# Fitting a nanobody to a BYS1 domain protein

The target is a BYS1 domain protein from Lindgomycetaceae: MRLVAAISAIVAFSLASTAHAAFASVVNQCDTSVWITSTDSKTGPTTQIASTGIWSEALHFDPKTGIAITITTTKDGLWTAASTITYSYTINQASNLVYYDLDMKYGLNAAWTKGQLLVTTPYANCSSISWLHGVPPLDDRTQACQITDILLTLCAPE

The starting binder is a 120-residue nanobody: QVQLQESGGGLVQAGGSLRLSCAASGRTFGIRAMAWFRQTPGKEREFVAAIDLDDGDTLYADSVKGRLTISRGNAKNTVSLQMNVLKPDDTAVYYCAALVKGSRNVYDYWGQGTQVTVSS

The two are predicted to dock like this:
């Protein structure tokens, strides 16, 4: 007489695949170069990004402030108050959220008016930000998503 | 949050000098840079000079190079604009502005302005 003991192993499946950093990125699809500066409690270096170029940083937390990625049409535009796109984020590790926003200071420049300014994430259930011809919609506001890549495309196709 | 107060404006003859000062008060931690802008009636505000308060680097508009000098003042978060060899075209309201590090990274704070008048 054989006793067959069925052992049910409950496999706790961890969905923690190979972890990778989430990034804030800017793709320049405009016809001209732009200058990008990331600022937290310290100002980072200004980088020139040619047409079709890409800029990226790993998402990070600053205990004193949020993160501002400023984009200008001139090298010294941050300091001279040239037309400035501010692409901002902050993360809350406890809630596993990234908050992202788009703003413009010092007026609209013709360089921003081709197509749209478009912020997207990989998650279809997270809201994008779309500024057709560089003009903010009437209901423009800060968006949130689970911590993930956030991508700003300058002069994105409509 | 941050209040800026300009001083030192006034009337001066062409070729003369003035020294403007700007003091920041309130929640001044995180000020990265201070700058001077100027505006004449009916025109857009024009950049004059900026100084990075962390490393002391300066930037000037081409129209003022060699004549105007921005520097740190004696007190923390104070800047000065030494204005030499003044021209009638320098007549404007001069505004101080502060650039704060962080989520905005733009000149969010502006003074009330001080009038500079250069007579011929």
């Amino acid at each position: 007489m054989r006793l067959v003991a069925a052992i049910s192993a409950i496999v706790a499946f961890s969905l923690a695949s190979t972890a990778h950093a989430a990034f804030a990125s800017v793709v320049n699809q405009c016809d001209t170069s732009v200058w990008i500066t990331s600022t937290d409690s310290k100002t980072g270096p200004t980088t020139q990004i040619a047409s079709t170029g890409i800029w990226s940083e790993a998402l990070h937390f600053d205990p004193k402030t949020g993160i501002a990625i400023t984009i200008t049409t001139t090298k010294d535009g941050l300091w001279t108050a040239a037309s400035t796109i501010t692409y901002s984020y902050t993360i809350n590790q406890a809630s596993n959220l990234v908050y992202y926003d788009l703003d413009m200071k010092y007026g609209l420049n013709a360089a921003w008016t081709k197509g749209q300014l478009l912020v997207t994430t990989p998650y279809a259930n997270c809201s994008s930000i779309s500024w057709l011809h560089g003009v903010p919609p009437l209901d423009d506001r800060t968006q949130a998503c689970q911590i993930t890549d956030i991508l700003l495309t300058l002069c994105a196709p409509e | 949050q941050v209040q800026l107060q300009e001083s030192g404006g006034g009337l001066v003859q062409a070729g003369g000098s003035l020294r403007l000062s700007c003091a920041a008060s309130g929640r001044t931690f995180g000020i990265r840079a201070m700058a001077w802008f100027r505006q004449t009636p009916g025109k857009e505000r024009e950049f004059v000079a900026a100084i990075d308060l962390d490393d002391g680097d300066t930037l000037y508009a081409d129209s003022v190079k060699g004549r105007l000098t921005i520097s740190r003042g004696n007190a923390k978060n104070t800047v000065s604009l030494q204005m030499n060899v003044l021209k009638p075209d320098d007549t404007a309201v001069y505004y101080c502005a502060a650039l704060v590090k962080g989520s905005r990274n733009v000149y969010d704070y502006w003074g009330q302005g001080t009038q500079v008048t250069v007579s011929s």

The site combines threonine-rich strands, a short helix carrying target Leu78, Trp79 and Thr80, and neighboring loops. The nanobody meets it with its three binding loops (CDR1 to CDR3) and part of its framework. Numbering is sequential along each chain and follows no antibody scheme. All structures here, and all verdicts on whether binding rises, falls or holds, are computed rather than measured.

## 1. L59N and Y107F

Binder Leu59, in CDR2, rests against target Asp76. Binder Tyr107, in CDR3, touches target Trp79, Ala81 and Tyr106 and hydrogen-bonds to the Trp79 backbone. Does the L59N/Y107F candidate enhance binding?

Result: No, predicted binding falls sharply, and no reliable pose emerges. Phenylalanine lacks the hydroxyl for that hydrogen bond, a plausible cause, though L59N may contribute.

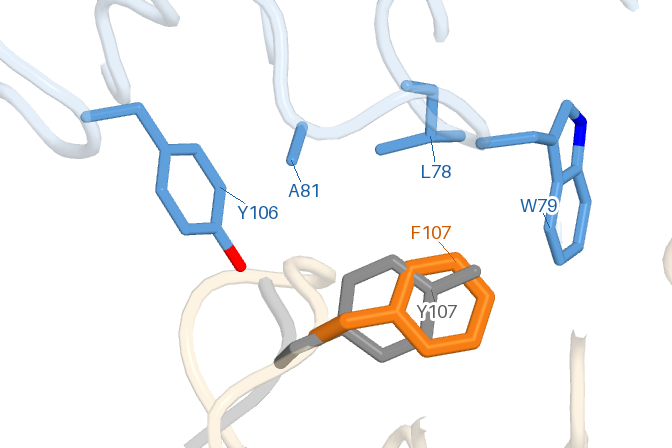
Y107F beside target Trp79, Ala81 and Tyr106, with the old side chain gray, the new one orange and target residues blue. Each close-up shows one of several predicted models, with close polar atoms joined by dashes; some don't hold up in repeat predictions, and the text doesn't count them.

## 2. D52I and Y107R

Binder Asp52, in CDR2, grazes target Trp79, which binder Tyr107 presses against. Would D52I with Y107R be a stronger or a weaker candidate?

Result: Much weaker, the prediction suggests, with no convincing placement on the target. Flexible, charged arginine is probably a poor substitute for the tyrosine ring, but the two mutations cannot be separated.

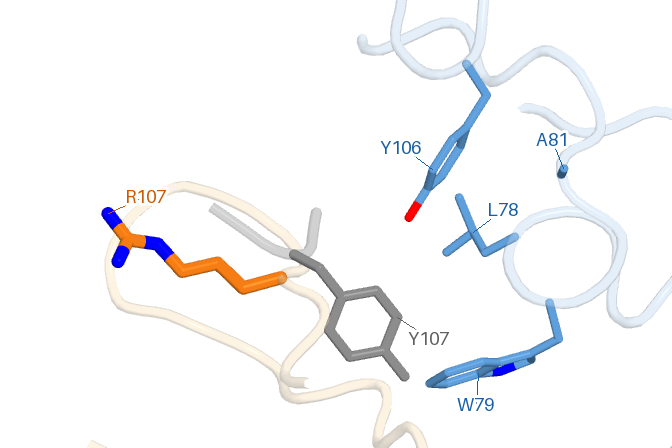
Y107R beside target Leu78, Trp79, Ala81 and Tyr106.

## 3. V106W and D108Y

In CDR3, binder Val106 lies against target Lys105 and Tyr106, while binder Asp108 just reaches that lysine. On a budget that covers only improvements, does V106W with D108Y qualify?

Result: It doesn't; computed binding drops steeply. Two large new rings may crowd this stretch, though there is no trustworthy pose to confirm it.

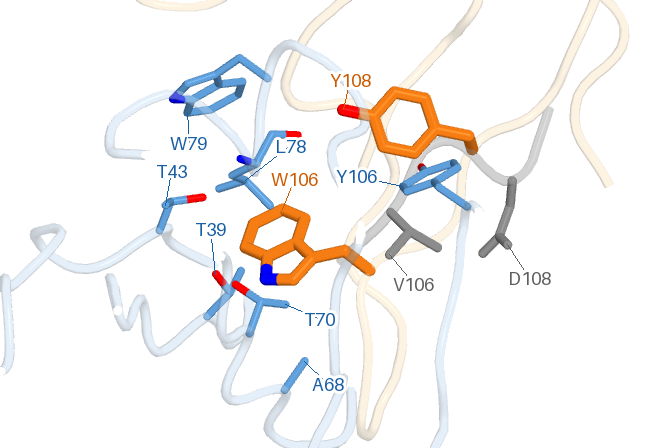
V106W and D108Y laid onto the earlier design's pose, with target Thr70, Leu78, Trp79 and Tyr106.

## 4. L99I and Y107R

Binder Leu99 and Tyr107, both in CDR3, lean on target Trp79. Would L99I with Y107R bind more weakly than the current lead, still the starting design, or more strongly?

Result: Far more weakly, by prediction, and the pose is uncertain. Y107R has now fared badly with two different partners, making it the likelier cause.

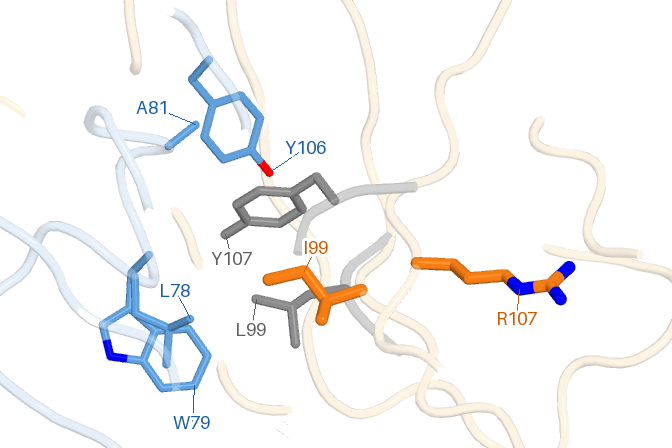
Y107R and L99I laid onto the earlier design's pose, near target Trp79, Ala81 and Tyr106.

## 5. S103T, R104M, V106Y and D108N

In CDR3, binder Ser103 makes a backbone hydrogen bond to target Ser88. Binder Arg104 sits near the like charge of target Lys105, which binder Val106 contacts and Asp108 brushes. Is binding worse or better with S103T, R104M, V106Y and D108N?

Result: Neither; predicted binding is about the same, and the lead stays. Binder Met104 meets target Thr86, and the new tyrosine keeps valine's partners, while binder positions 103 and 108 lose contact. Gains and losses may cancel.

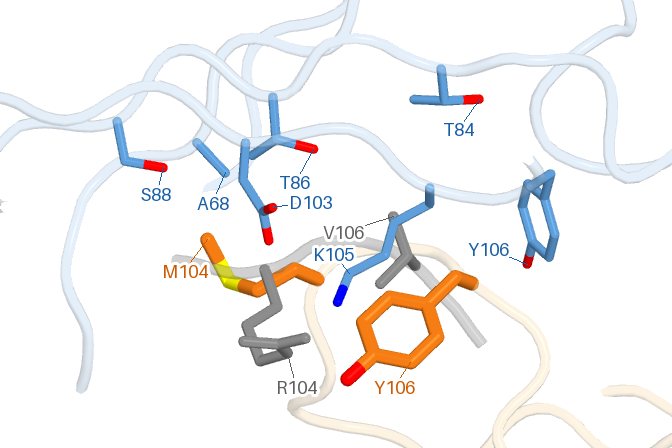
R104M and V106Y with target Thr86, Lys105 and Tyr106.

## 6. G102S and Y107S

Binder Gly102, in CDR3, hydrogen-bonds backbone to backbone with target Asp40, and binder Tyr107 lies against target Trp79. Does G102S with Y107S enhance binding?

Result: No, modelled binding is greatly reduced, without a dependable pose. Serine at 107 keeps a hydroxyl but probably lacks the reach and packing surface of tyrosine. The share due to G102S is unknown.

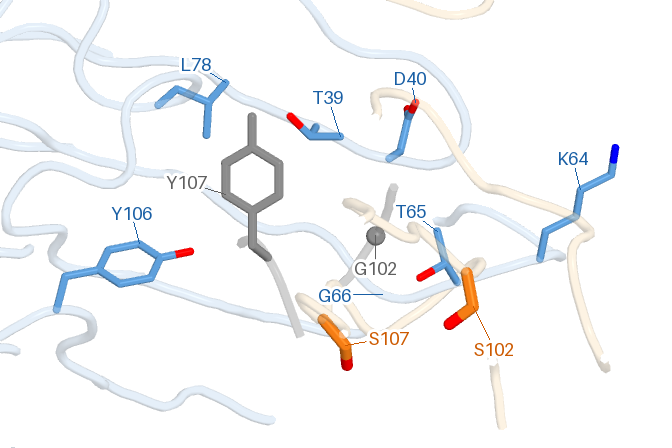
Y107S and G102S laid onto the earlier design's pose, with target Asp40, Leu78 and Tyr106.

## 7. L59F and G102L

Binder Leu59 touches target Asp76, and binder Gly102 bonds to the backbone of target Asp40. Would L59F with G102L make a stronger or a weaker candidate?

Result: Weaker, according to the prediction. Binder Phe59 reaches target Asp76 and Trp79, while binder Leu102 trades the Asp40 bond for a backbone bond to target Thr65 and contact with Ser41. These contacts do not readily explain the decline.

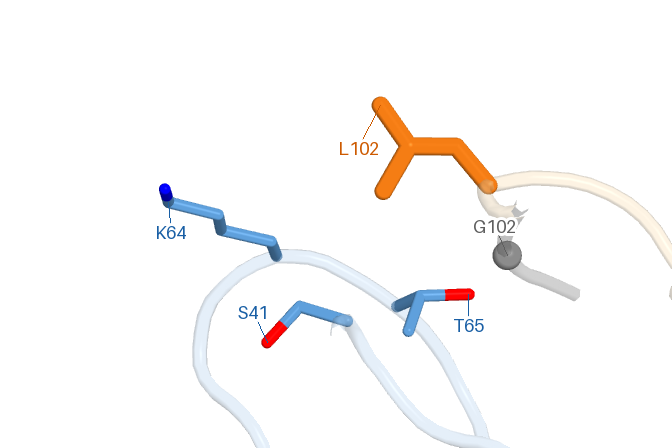
G102L near target Ser41, Lys64 and Thr65, with the old binder laid onto the new pose.

## 8. A50Q and S103Y

Binder Ala50, in CDR2, lightly touches target Trp79, and binder Ser103 bonds to target Ser88. If only improvements earn a place, does A50Q with S103Y qualify?

Result: It doesn't; predicted binding goes down. Binder Tyr103 settles against target Gly66, Ile67, Ala68 and Ser88, but binder Gln50 finds no stable partner and the pose shifts. New contacts form, including a salt bridge from binder Asp55 to target Lys64, while CDR1 loses its hydrogen bond to target Thr43 and its packing on Trp79. The exchange seems unfavorable.

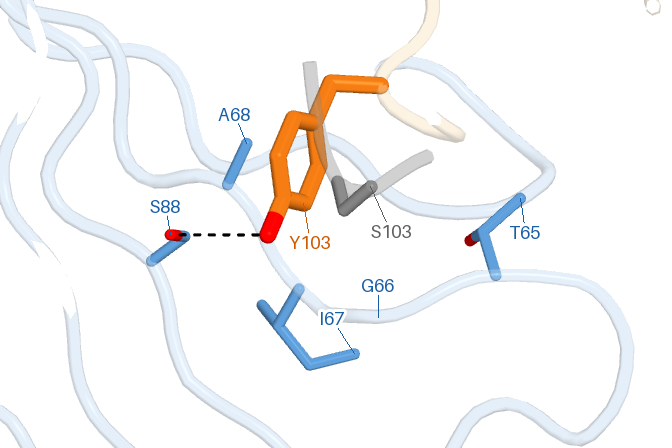
S103Y with target Gly66, Ile67, Ala68 and Ser88.

## 9. K101E and N105G

In CDR3, binder Lys101 skims target Asp40, Ser41 and Thr65, while binder Asn105 hydrogen-bonds to target Thr39 and touches Thr70. Would K101E with N105G bind more weakly than the current lead, or more strongly?

Result: Probably neither; the two are computed to be roughly equal, so the lead stays. Both new residues make only glancing contacts, suggesting that the asparagine's bond is dispensable or its loss is offset.

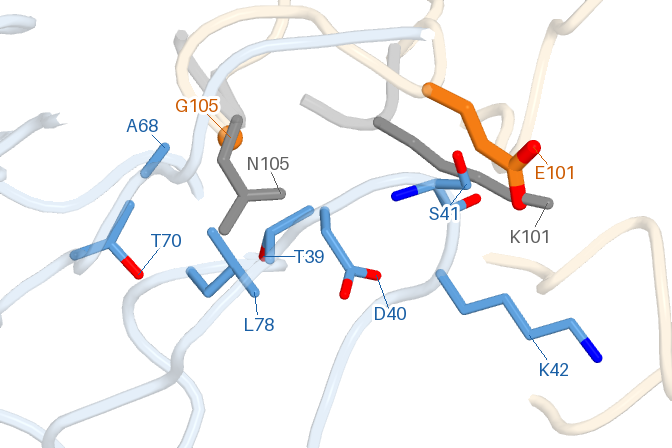
N105G and K101E with target Thr39, Ser41, Lys42 and Thr70.

## 10. G102L and S103L

Binder Gly102 and Ser103 make backbone hydrogen bonds to target Asp40 and Ser88, respectively. Is binding worse or better with G102L and S103L?

Result: Worse, as modelled. Both bonds disappear, and the leucines only brush the target around Thr65. They apparently bury too little surface to compensate.

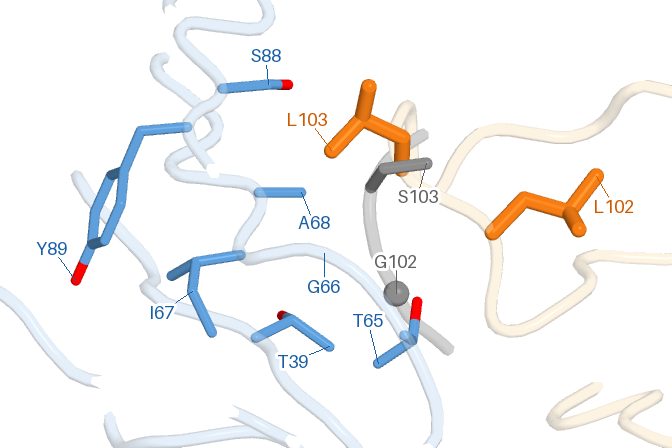
S103L and G102L near target Thr65, Ala68 and Ser88.

## 11. L99V and R104G

Binder Leu99 rests on target Trp79, and binder Arg104 holds a positive charge near target Lys105. Does L99V with R104G enhance binding?

Result: Yes, predicted binding improves, and this becomes the current lead. Binder Val99 has no lasting contact, and Gly104 grazes target Ala68 and Thr70. Binder Asn105 gains a hydrogen bond to target Thr43, while binder Arg32 leaves target Trp79. Relief of charge repulsion may help, but candidate 5 also removes the arginine without a net gain, so glycine's flexibility or L99V could matter too.

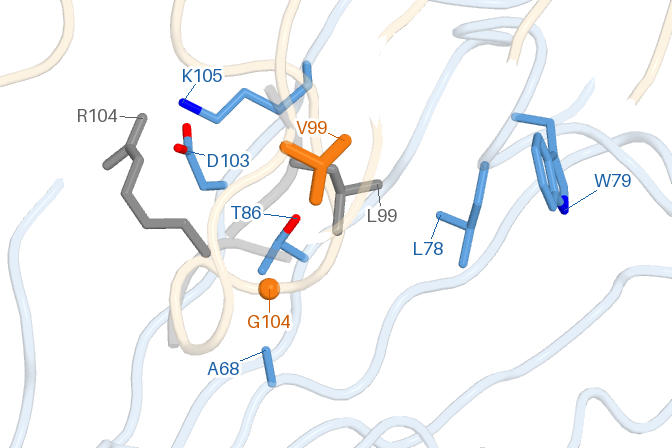
R104G and L99V with target Ala68, Trp79 and Lys105.

## 12. L59I and Y107L

In the new lead, binder Leu59 contacts target Asp76 and Trp79, and binder Tyr107 keeps its bond to the Trp79 backbone. Would L59I with Y107L be a stronger or a weaker candidate?

Result: Far weaker, the computation suggests, and no credible pose is found. Hydrophobicity alone seems insufficient at 107, although L59I is not cleared.

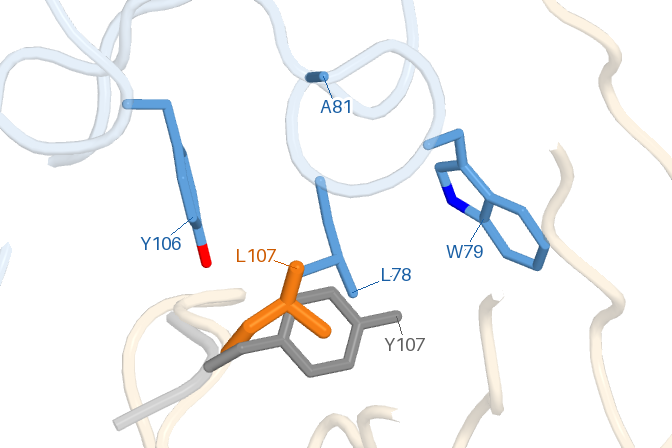
Y107L beside target Leu78, Trp79, Ala81 and Tyr106.

## 13. V106Y and Y107L

Binder Val106 touches target Lys105 and Tyr106, and binder Tyr107 spans target Trp79, Ala81 and Tyr106. With room only for improvements, does V106Y with Y107L qualify?

Result: It doesn't; expected binding plunges, again without a reliable pose. Since V106Y is tolerated within candidate 5, suspicion falls on Y107L.

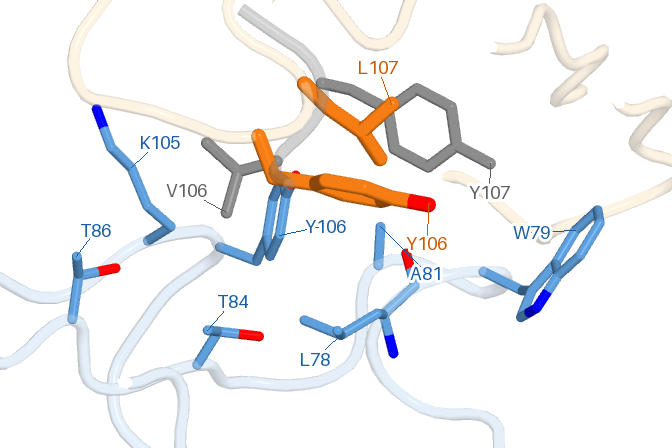
V106Y and Y107L laid onto the earlier design's pose, with target Trp79, Lys105 and Tyr106.

## 14. K101D and N105G

Binder Lys101 now has no consistent partner, while binder Asn105 hydrogen-bonds to target Thr39 and Thr43 and touches Leu78. Would K101D with N105G bind more weakly than the current lead, or more strongly?

Result: More strongly, by prediction, and both mutations are carried forward. Binder Asp101 skims target Ser41, and binder Gly105 skims target Thr39 and Leu78, which hardly explains the gain. A negative charge may suit the target loops bearing Lys42 and Lys64. The similar candidate 9 is neutral, so the acid's length or the intervening mutations may matter.

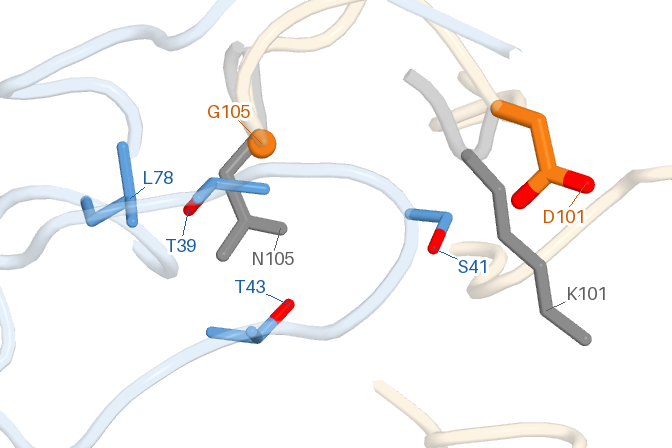
N105G and K101D with target Thr39, Ser41, Thr43 and Leu78.

## 15. R32I and G105S

Binder Arg32, in CDR1, hydrogen-bonds to target Thr43 and the Ser41 backbone. Binder Gly105 just reaches target Thr39 and Leu78. Is binding worse or better with R32I and G105S?

Result: Much worse, as predicted by the computation. Binder Ser105 bonds to target Thr39 and Thr43, but binder Ile32 only grazes Thr43. Losing the polar contacts at 32 probably outweighs the additions.

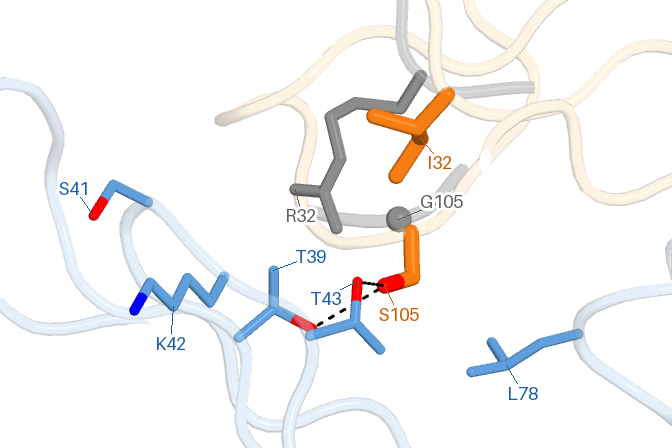
R32I and G105S with target Thr39, Ser41 and Thr43.

## 16. R32L, G105L, V106E and D108Q

Binder Arg32 bonds to target Ser41 and Thr43, and binder Gly105 brushes target Thr39. Binder Val106 lies on target Lys105 and Tyr106, and binder Asp108 now forms a salt bridge with that lysine. Do R32L, G105L, V106E and D108Q together enhance binding?

Result: No, they greatly reduce predicted binding. Binder Leu105 fits against target Thr39, Thr43 and Leu78, but binder Glu106 retains only the lysine, and positions 32 and 108 disengage. The lost hydrogen bonds and salt bridge are plausible causes.

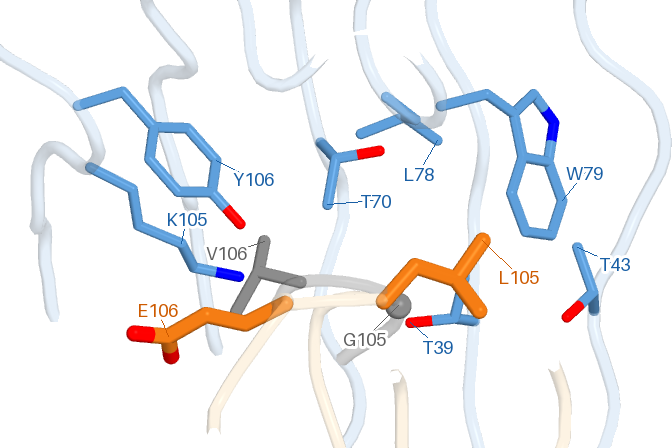
V106E and G105L with target Thr39, Leu78, Lys105 and Tyr106.

## 17. R32E, A33R, G102D and V106L

Binder Arg32 bonds to target Ser41 and Thr43, while its neighbor Ala33 now lacks a stable contact. Binder Gly102 grazes target Thr65, and binder Val106 touches target Lys105 and Tyr106. Would R32E, A33R, G102D and V106L make a stronger or a weaker candidate?

Result: Stronger, the prediction suggests, and it becomes the current lead. Binder Glu32 hydrogen-bonds to both the side chain and backbone of target Thr43. Binder Arg33 lies against target Trp79, and binder Leu106 against target Thr84 and Lys105. Binder Asp102 makes only light contact, but Asp101 gains a salt bridge to target Lys64 and packing on Ser41. No mutation can take sole credit, though position 32 appears to need hydrogen bonding more than positive charge.

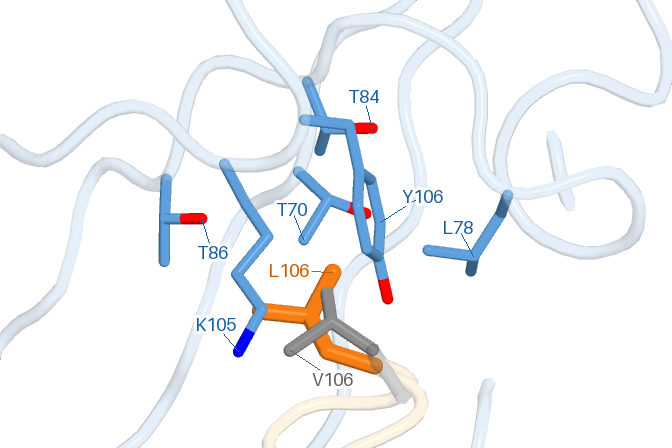
V106L with target Thr84, Lys105 and Tyr106.

## 18. R33A and D54L

Binder Arg33 rests on target Trp79, and binder Asp54, in CDR2, forms a salt bridge with target Lys42. If the budget covers only gains, does R33A with D54L qualify?

Result: It doesn't; computed binding declines. Neither new residue holds a contact, and binder Glu32 loses its bonds to target Thr43. The arginine, the salt bridge or both may help seat the neighboring residues.

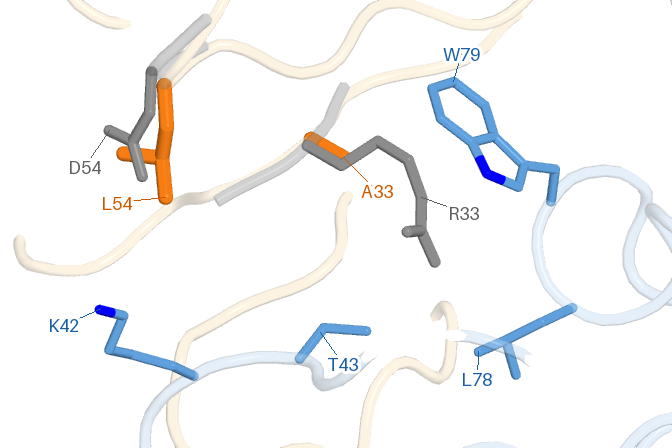
R33A and D54L with target Lys42, Thr43 and Trp79.

## What this target wants

The best design is candidate 17, predicted to bind far better than the start. It carries R32E, A33R, L99V, K101D, G102D, R104G, N105G and V106L.

Its sequence is: QVQLQESGGGLVQAGGSLRLSCAASGRTFGIERMAWFRQTPGKEREFVAAIDLDDGDTLYADSVKGRLTISRGNAKNTVSLQMNVLKPDDTAVYYCAAVVDDSGGLYDYWGQGTQVTVSS

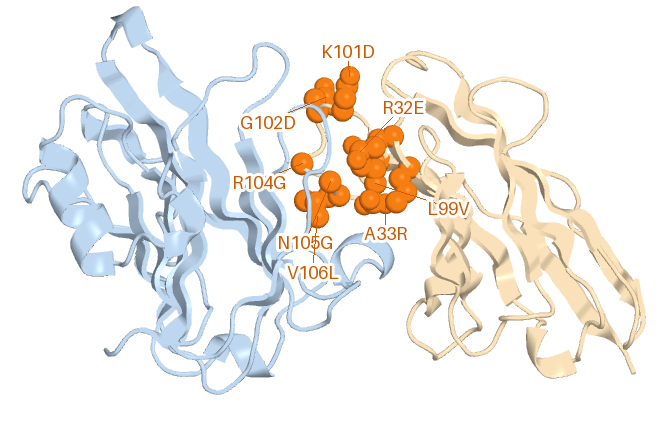
The final complex, with the target pale blue, the binder pale orange and side chains that differ from the start as orange spheres.

The predictions favor a binder that surrounds target Trp79. Binder Arg33, Ala50, Asp52, Leu59 and Tyr107 all contact it, while framework Phe37 and Phe47 cover target Thr80. Tyrosine at binder position 107, offering both a ring and a hydroxyl, looks especially worth keeping: every candidate replacing it fares far worse, although none changes it alone.

Around that center, the predictions favor a hydrogen-bonding side chain at binder position 32 for target Thr43, and aspartates at binder positions 54 and 101 for target Lys42 and Lys64. In CDR3, the best design pairs glycines at 104 and 105 with a moderately sized hydrophobic residue at 106, which meets target Thr84 and Lys105.

They disfavor candidates with a hydrophobic residue at binder position 32, bulky hydrophobic or aromatic residues at 102 or 103, or large rings at both 106 and 108. Because these mutations all come in groups, each preference is an inference. Extra local contacts are not enough either, since several candidates add them and still lose predicted binding.